# A minibinder against an Oceanospirillaceae HPt domain

A leucine on one of the target's helices stood out at this site, because side chains from both ends of the starting binder met around it. The target was an HPt domain-containing protein from Oceanospirillaceae, and the binder was a helical miniprotein of 63 residues. Every structure and binding outcome here was computed, with nothing measured at the bench.

Target sequence: MSKLHNPSVVDNLKQLIGEEKFSIILSSSRASLEGILSELKTAYTSADHETMRRAAHSIKSSVGNYGADPVSQKAEELEHKYKAQDIANAATEIEELSQLVQALLVELEEYL

Starting binder: SEKVEKLLKMYNPKQRRVALRLTRIFEKNGNDAESPEFKRAHKKAEKEIGKIAADIIKLVLED

Folding the sequences together gives this model.
Amino acid sequence: MSKLHNPSVVDNLKQLIGEEKFSIILSSSRASLEGILSELKTAYTSADHETMRRAAHSIKSSVGNYGADPVSQKAEELEHKYKAQDIANAATEIEELSQLVQALLVELEEYL
Amino acid sequence: SEKVEKLLKMYNPKQRRVALRLTRIFEKNGNDAESPEFKRAHKKAEKEIGKIAADIIKLVLED
């Protein structure tokens, strides 16, 4: 499957809380993930490696709520790189992660 | 409740501990998410497991 999310996880969540509450959680997720990505980009411009690590970790945790293994694995890779202060390719890596997060959110909106 | 039990199956041990704590505080406070004690516990949960997971727990409890 080419899906970024886990359909079982998302179906279970939607069944558990219903469509209206799922819409609320998805709206909250978009705002939260966009804020974390903005924090990650800002931290990169100031070479704040610890904030970069924490932001990558937060994205991993957040997308995990949807069983989004491809996105969470990428976020985990970046968390480890930024813990090690390996930011040589961070501008490209952060853009790639941002695109994965947006694609995930588009997939989840189809459940609305 | 059954919904809480289903939610717990989706969670790792840390998330489960937080979910159980929020459930106890919710029930102690008359199933009222607007009670001061629950609001404080929910804010603590946001710091521990993230806003999305904490909000999912709150919505399941309120249902």
């Amino acid at each position: 499957m080419s899906k970024l999310h886990n359909p079982s996880v998302v179906d279970n969540l939607k069944q558990l809380i219903g469509e209206e509450k799922f819409s609320i959680i998805l709206s909250s997720s978009r705002a939260s993930l966009e804020g974390i990505l903005s924090e990650l980009k800002t931290a990169y411009t100031s070479a704040d490696h610890e904030t970069m690590r924490r932001a990558a970790h937060s994205i991993k945790s957040s997308v995990g709520n949807y069983g989004a293994d491809p996105v969470s694995q990428k976020a985990e890779e970046l968390e480890h790189k930024y813990k090690a202060q390996d930011i040589a390719n961070a501008a490209t890596e952060i853009e790639e992660l941002s695109q994965l997060v947006q694609a995930l959110l588009v997939e989840l909106e189809e459940y609305l | 409740s059954e919904k809480v039990e289903k939610l717990l199956k989706m969670y790792n041990p840390k998330q489960r501990r937080v979910a159980l704590r929020l459930t106890r505080i919710f029930e102690k406070n008359g199933n009222d998410a607007e009670s001061p004690e629950f609001k404080r516990a929910h804010k603590k949960a946001e710091k521990e497991i993230g806003k999305i997971a904490a909000d999912i727990i709150k919505l399941v409890l309120e249902d």

That leucine, target L16, lay against binder K3, K6 and L7 from helix 1 and V60 from helix 4. Along helix 4, I52 met target S29, S62 and N65, I56 met target L13, I25 and N65, and L59 met target K21 and I25. Binder D63 formed a salt bridge with target K21. Each variant was built on the best design so far, called the working design, and compared with it.

## Helix 4 beside target I25 and S28

Introducing D55V into the binder lowered its predicted affinity for the target. The original aspartate had only grazed target I25 and S28, whereas the valine settled against I25. Binder I52 also traded its contact with target S62 for one with S28. A new hydrophobic contact was evidently not enough. One possible cost was that valine, which branches close to the backbone, is a relatively poor helix former.

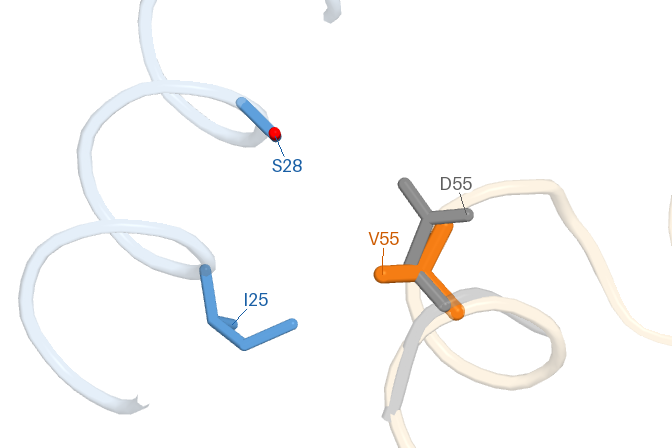
Binder D55V beside target I25 and S28, with the old side chain in gray, the new one in orange and target residues in blue. Here and below, any dashes link polar atoms that lie close in one sampled model; some don't hold up in repeat predictions, and the text doesn't count them.

The effect of D55K on predicted target engagement was an improvement. Like valine, the lysine lay against target I25 and came with the same shift in I52, but it also hydrogen-bonded to target S28. The backbone of binder I49 gained a hydrogen bond to target S61. Lysine probably suited this spot because its carbon chain could cover the isoleucine while its amine reached the serine. D55K was carried into the working design.

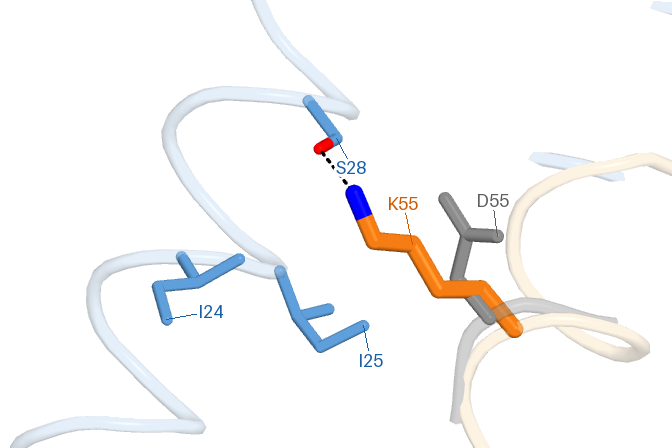
Binder D55K with target I24, I25 and S28.

## Helix 1 against target L16

By the model's reckoning, the L7R variant was a far weaker binder than the working design. Both the leucine and the arginine touched target L16, so the contacts alone did not explain the drop. A plausible reading is that this position was too sheltered for a charged group, which is costly to remove from water.

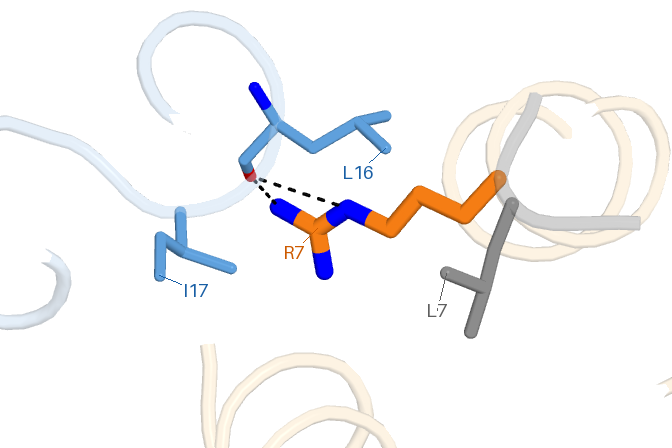
Binder L7R with target L16 and I17.

## The two ends of helix 4

For I52T, predicted binding to the target was lower. The isoleucine had rested against target S28, S29 and N65. Threonine kept the N65 contact and hydrogen-bonded to S29, but no longer lay against S28, and binder K55 lost its hydrogen bond to that serine. Although the neighboring target residues were polar, the larger nonpolar side chain seemed to fit among them better.

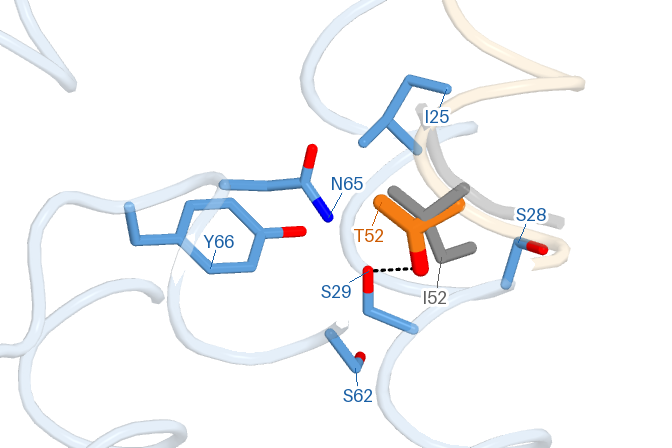
Binder I52T among target I25, S28, S29, S62, N65 and Y66.

With R24K, R40K and L59I in place, modelled binding was stronger than for the working design. Binder positions 24 and 40, in helices 2 and 3, made no lasting contact with the target before or after. At position 59, isoleucine kept the leucine's contacts with target K21 and I25 and also reached I17. Binder K3 gained a hydrogen bond to the backbone of target L16, while the salt bridge from binder D63 to target K21 disappeared.

Wider hydrophobic coverage by I59 was a reasonable explanation, but the substitutions arrived together and none could be credited alone. All three joined D55K in the working design.

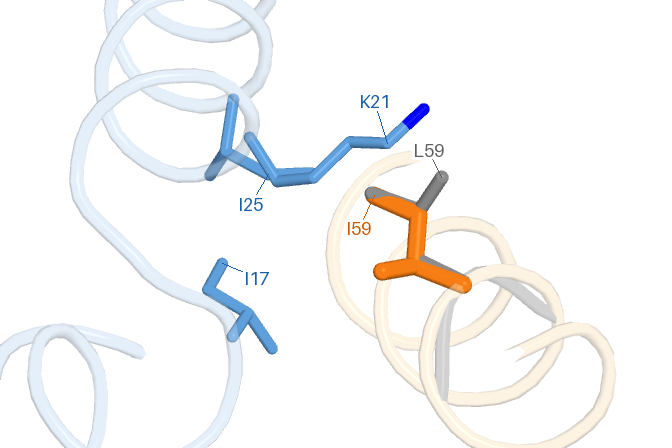
Binder L59I with target I17, K21 and I25.

## The turn into helix 4, near target S61 and N65

Introducing R16Q, G50N and A53L together sharply lowered predicted affinity, and the model could not place the binder with confidence. In the working design, binder R16 in helix 2 had no stable target contact. G50, in the loop before helix 4, only brushed target S61, and A53 only brushed N65. Two small residues at the edge of the interface had been enlarged at once, and this variant could not show which substitution mattered.

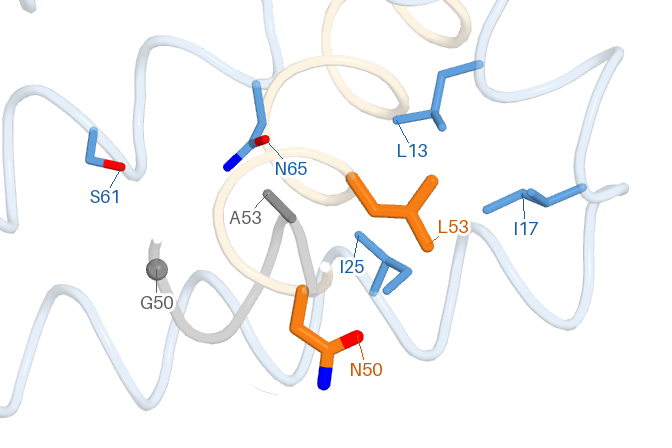
Binder G50N and A53L, laid onto the working design's pose, with target L13, I17, I25, S61 and N65.

G50N on its own greatly reduced predicted target engagement. It too gave no reliable pose, so this substitution was sufficient to unsettle the modelled complex. The glycine's slight contact with target S61 understated its importance. Glycine may have allowed a backbone turn that other residues make less easily, or there may have been no room for a side chain so near the target.

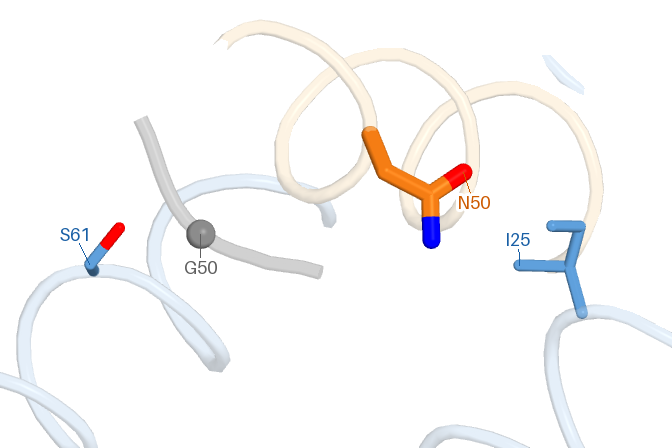
Binder G50N, laid onto the working design's pose, with target I25 and S61.

The A53L variant was also computed to be a far weaker binder than the working design. Leucine made no more than the glancing contact with target N65 that alanine had made. Meanwhile binder I52 lost its contact with N65, and K3 lost its hydrogen bond to the target L16 backbone. Losses so far apart suggested that the extra bulk had nudged the whole binder out of position.

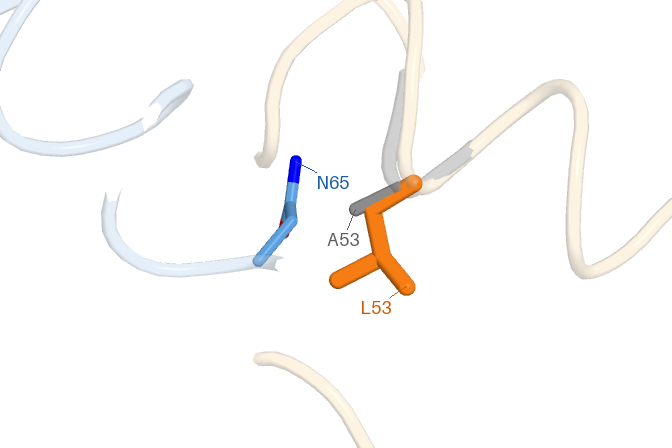
Binder A53L beside target N65.

## The hydrophobic patch around target L13 and I25

For K3R, M10F and I56V together, predicted binding was lower. Binder K3 had both lain against target L16 and hydrogen-bonded to its backbone, while arginine only skimmed that residue. Binder M10 had covered target N12 and L13, and phenylalanine moved toward S8 and V9, keeping N12 but leaving L13. Valine at position 56 retained the isoleucine's contacts with target L13 and I25, and binder K6 gained a backbone hydrogen bond to target N12. A looser hold on L13 and L16 might explain the result, though no single substitution could be blamed.

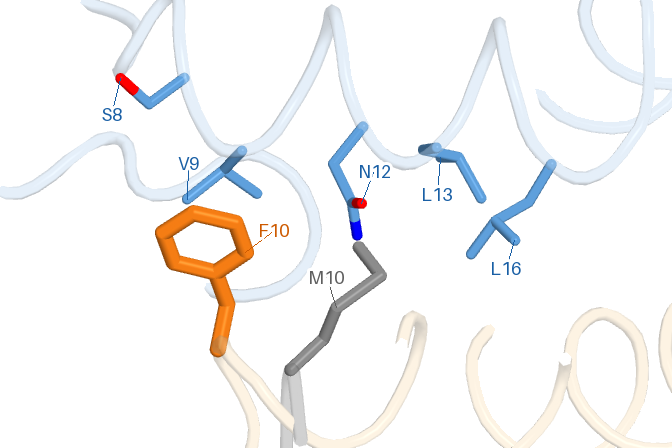
Binder M10F with target S8, V9, N12, L13 and L16.

With K55Q, I56V and I59E in place, expected binding was much weaker than for the working design, and no dependable pose emerged. All three original residues had touched target I25. The substitutions removed the charge beside target S28, shortened the side chain over L13 and put a carboxylate beside I17. Glutamate could in principle have paired with target K21, but a charge on this hydrophobic patch was a likely liability. The individual effects remained unresolved.

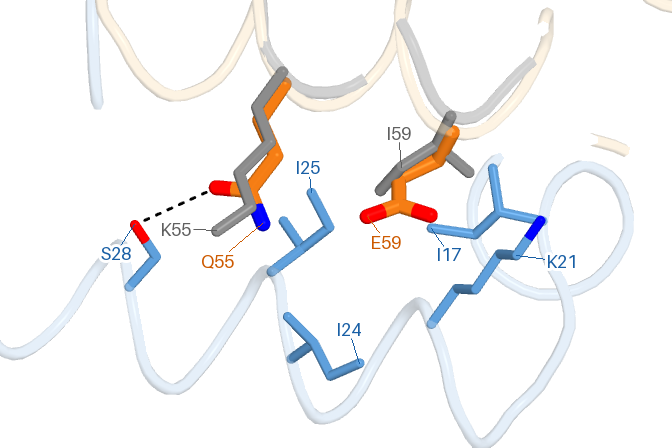
Binder K55Q and I59E with target I17, K21, I24, I25 and S28.

Introducing L7I, I52M and I56L lowered predicted affinity by a large margin and left the binder's placement uncertain. The original residues had met target L16 at position 7, S28, S29 and N65 at position 52, and L13 and I25 at position 56. Every replacement was hydrophobic and similar in size. This suggested that shape mattered as well as hydrophobicity at one or more of these positions.

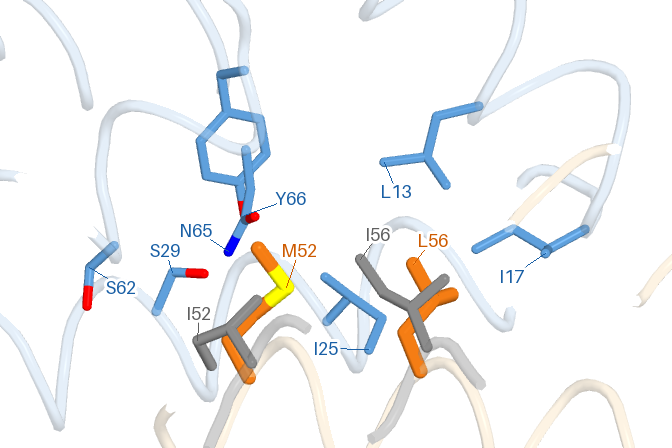
Binder I52M and I56L with target L13, I17, I25, S29, S62, N65 and Y66.

The effect of I59T on modelled target engagement was a reduction. Threonine still reached target I17 and K21 but lost I25, which both leucine and isoleucine had contacted. Elsewhere, binder I56 picked up target N65 and M10 let go of target N12. Threonine branches like isoleucine but is smaller and more polar, so it probably covered too little of the hydrophobic patch.

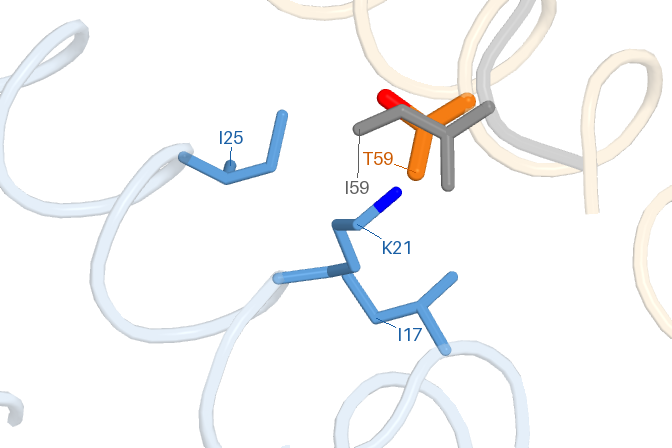
Binder I59T with target I17, K21 and I25.

## The serine cluster and the L16 contact

By the model's reckoning, the I52K variant bound far more weakly than the working design. No trustworthy pose remained in which to compare it with the isoleucine's contacts at target S28, S29 and N65. Those residues offered hydrogen-bonding partners but no negative charge to balance a lysine. Together with I52T, this pointed to a preference for a compact nonpolar side chain here.

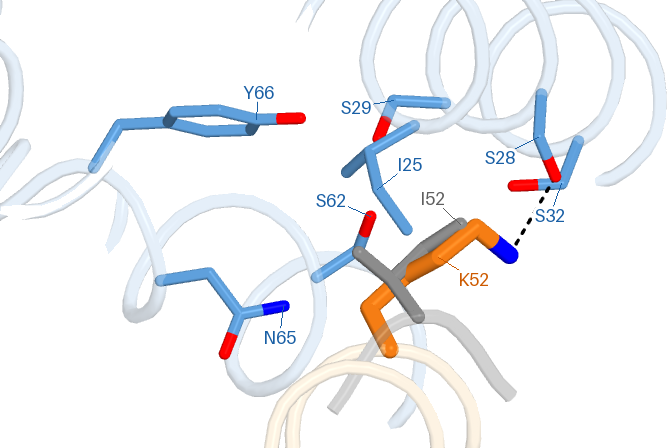
Binder I52K with target I25, S28, S29, S32, S62, N65 and Y66.

For L7E, computed binding was much lower, and the model settled on no convincing arrangement. The substitution put a carboxylate where leucine had rested against target L16. Since arginine had also fared badly here, charge of either sign appeared unwelcome, whether at the interface or within the binder's own fold.

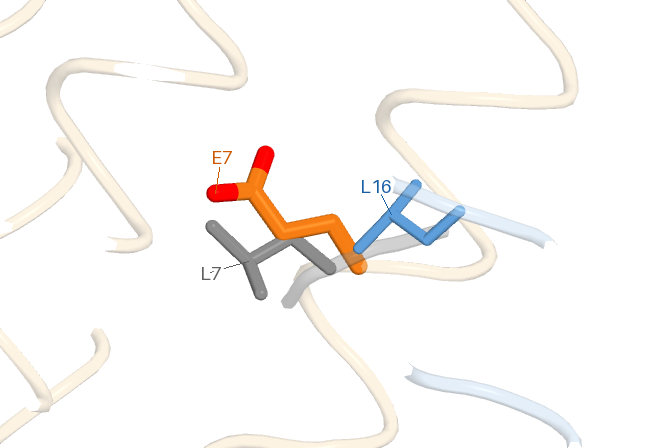
Binder L7E beside target L16.

## Helix 2 and the outer surface

With R16Q in place, predicted binding was about the same as for the working design. Neither arginine nor glutamine at this binder position made a persistent target contact. The drop seen with R16Q, G50N and A53L together was therefore best attributed to the latter two, each of which had been damaging alone. R16Q was not carried forward.

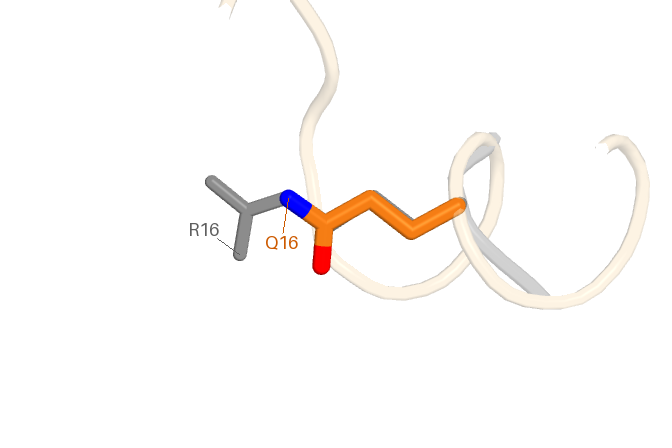
Binder R16Q, with no target residue close enough to be drawn.

## Helices 1 and 4 and the loop

Introducing K3V, G50Y and I56V greatly lowered predicted affinity, and the complex could not be modelled with confidence. Valine at position 3 lacked the amine with which lysine could bond to the target L16 backbone. Tyrosine put a large ring in the loop near target S61, and valine at position 56 offered less surface to target L13 and I25. G50N had already implicated the glycine, but the effects were not separated, and I56V was never tested alone.

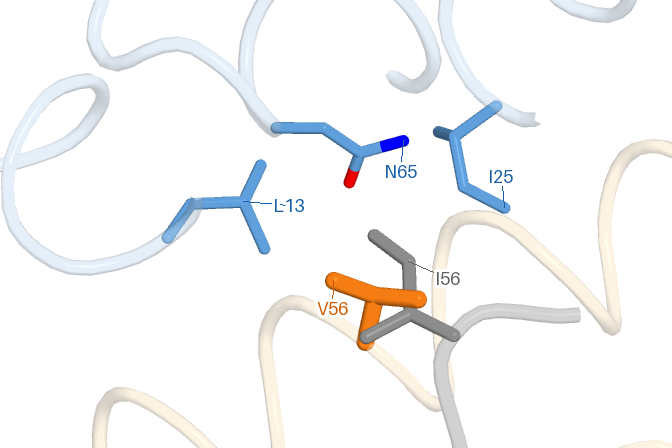
Binder I56V with target L13, I25 and N65.

## The resulting design

The best design overall carried R24K, R40K, D55K and L59I. It was predicted to bind far better than the starting binder, and its interface was modelled with confidence.

Final binder: SEKVEKLLKMYNPKQRRVALRLTKIFEKNGNDAESPEFKKAHKKAEKEIGKIAAKIIKIVLED

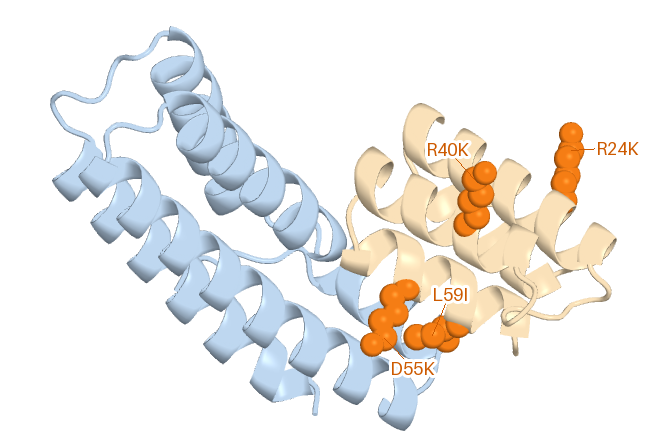
The whole final complex, with the target in pale blue, the binder in pale orange and side chains that differ from the start as orange spheres.

## What this target wants from a binder

The predictions favored hydrophobic coverage of target L13, L16, I17 and I25, with hydrogen bonds at the margins. On binder helix 4, that meant isoleucine at 52 against target S28, S29 and N65, isoleucine at 56 over L13 and I25, isoleucine at 59 across I17, K21 and I25, and valine at 60 against L16. Position 55 favored lysine, long enough to lie along target I25 and bond to S28. On helix 1, the best design kept L7 against target L16, K3 bonded to that residue's backbone, and M10 over target N12 and L13. The support for K3, M10 and I56 came from contacts and combined substitutions only, and V60 was never varied.

The predictions disfavored charge at binder position 7, polar or charged replacements at 52 and 59, and larger residues in place of G50 and A53, even though those two hardly touched the target. Swapping several hydrophobic residues for similar ones was also unsafe in the model. Binder positions 16, 24 and 40 lay outside the interface and appeared to tolerate the conservative changes tried.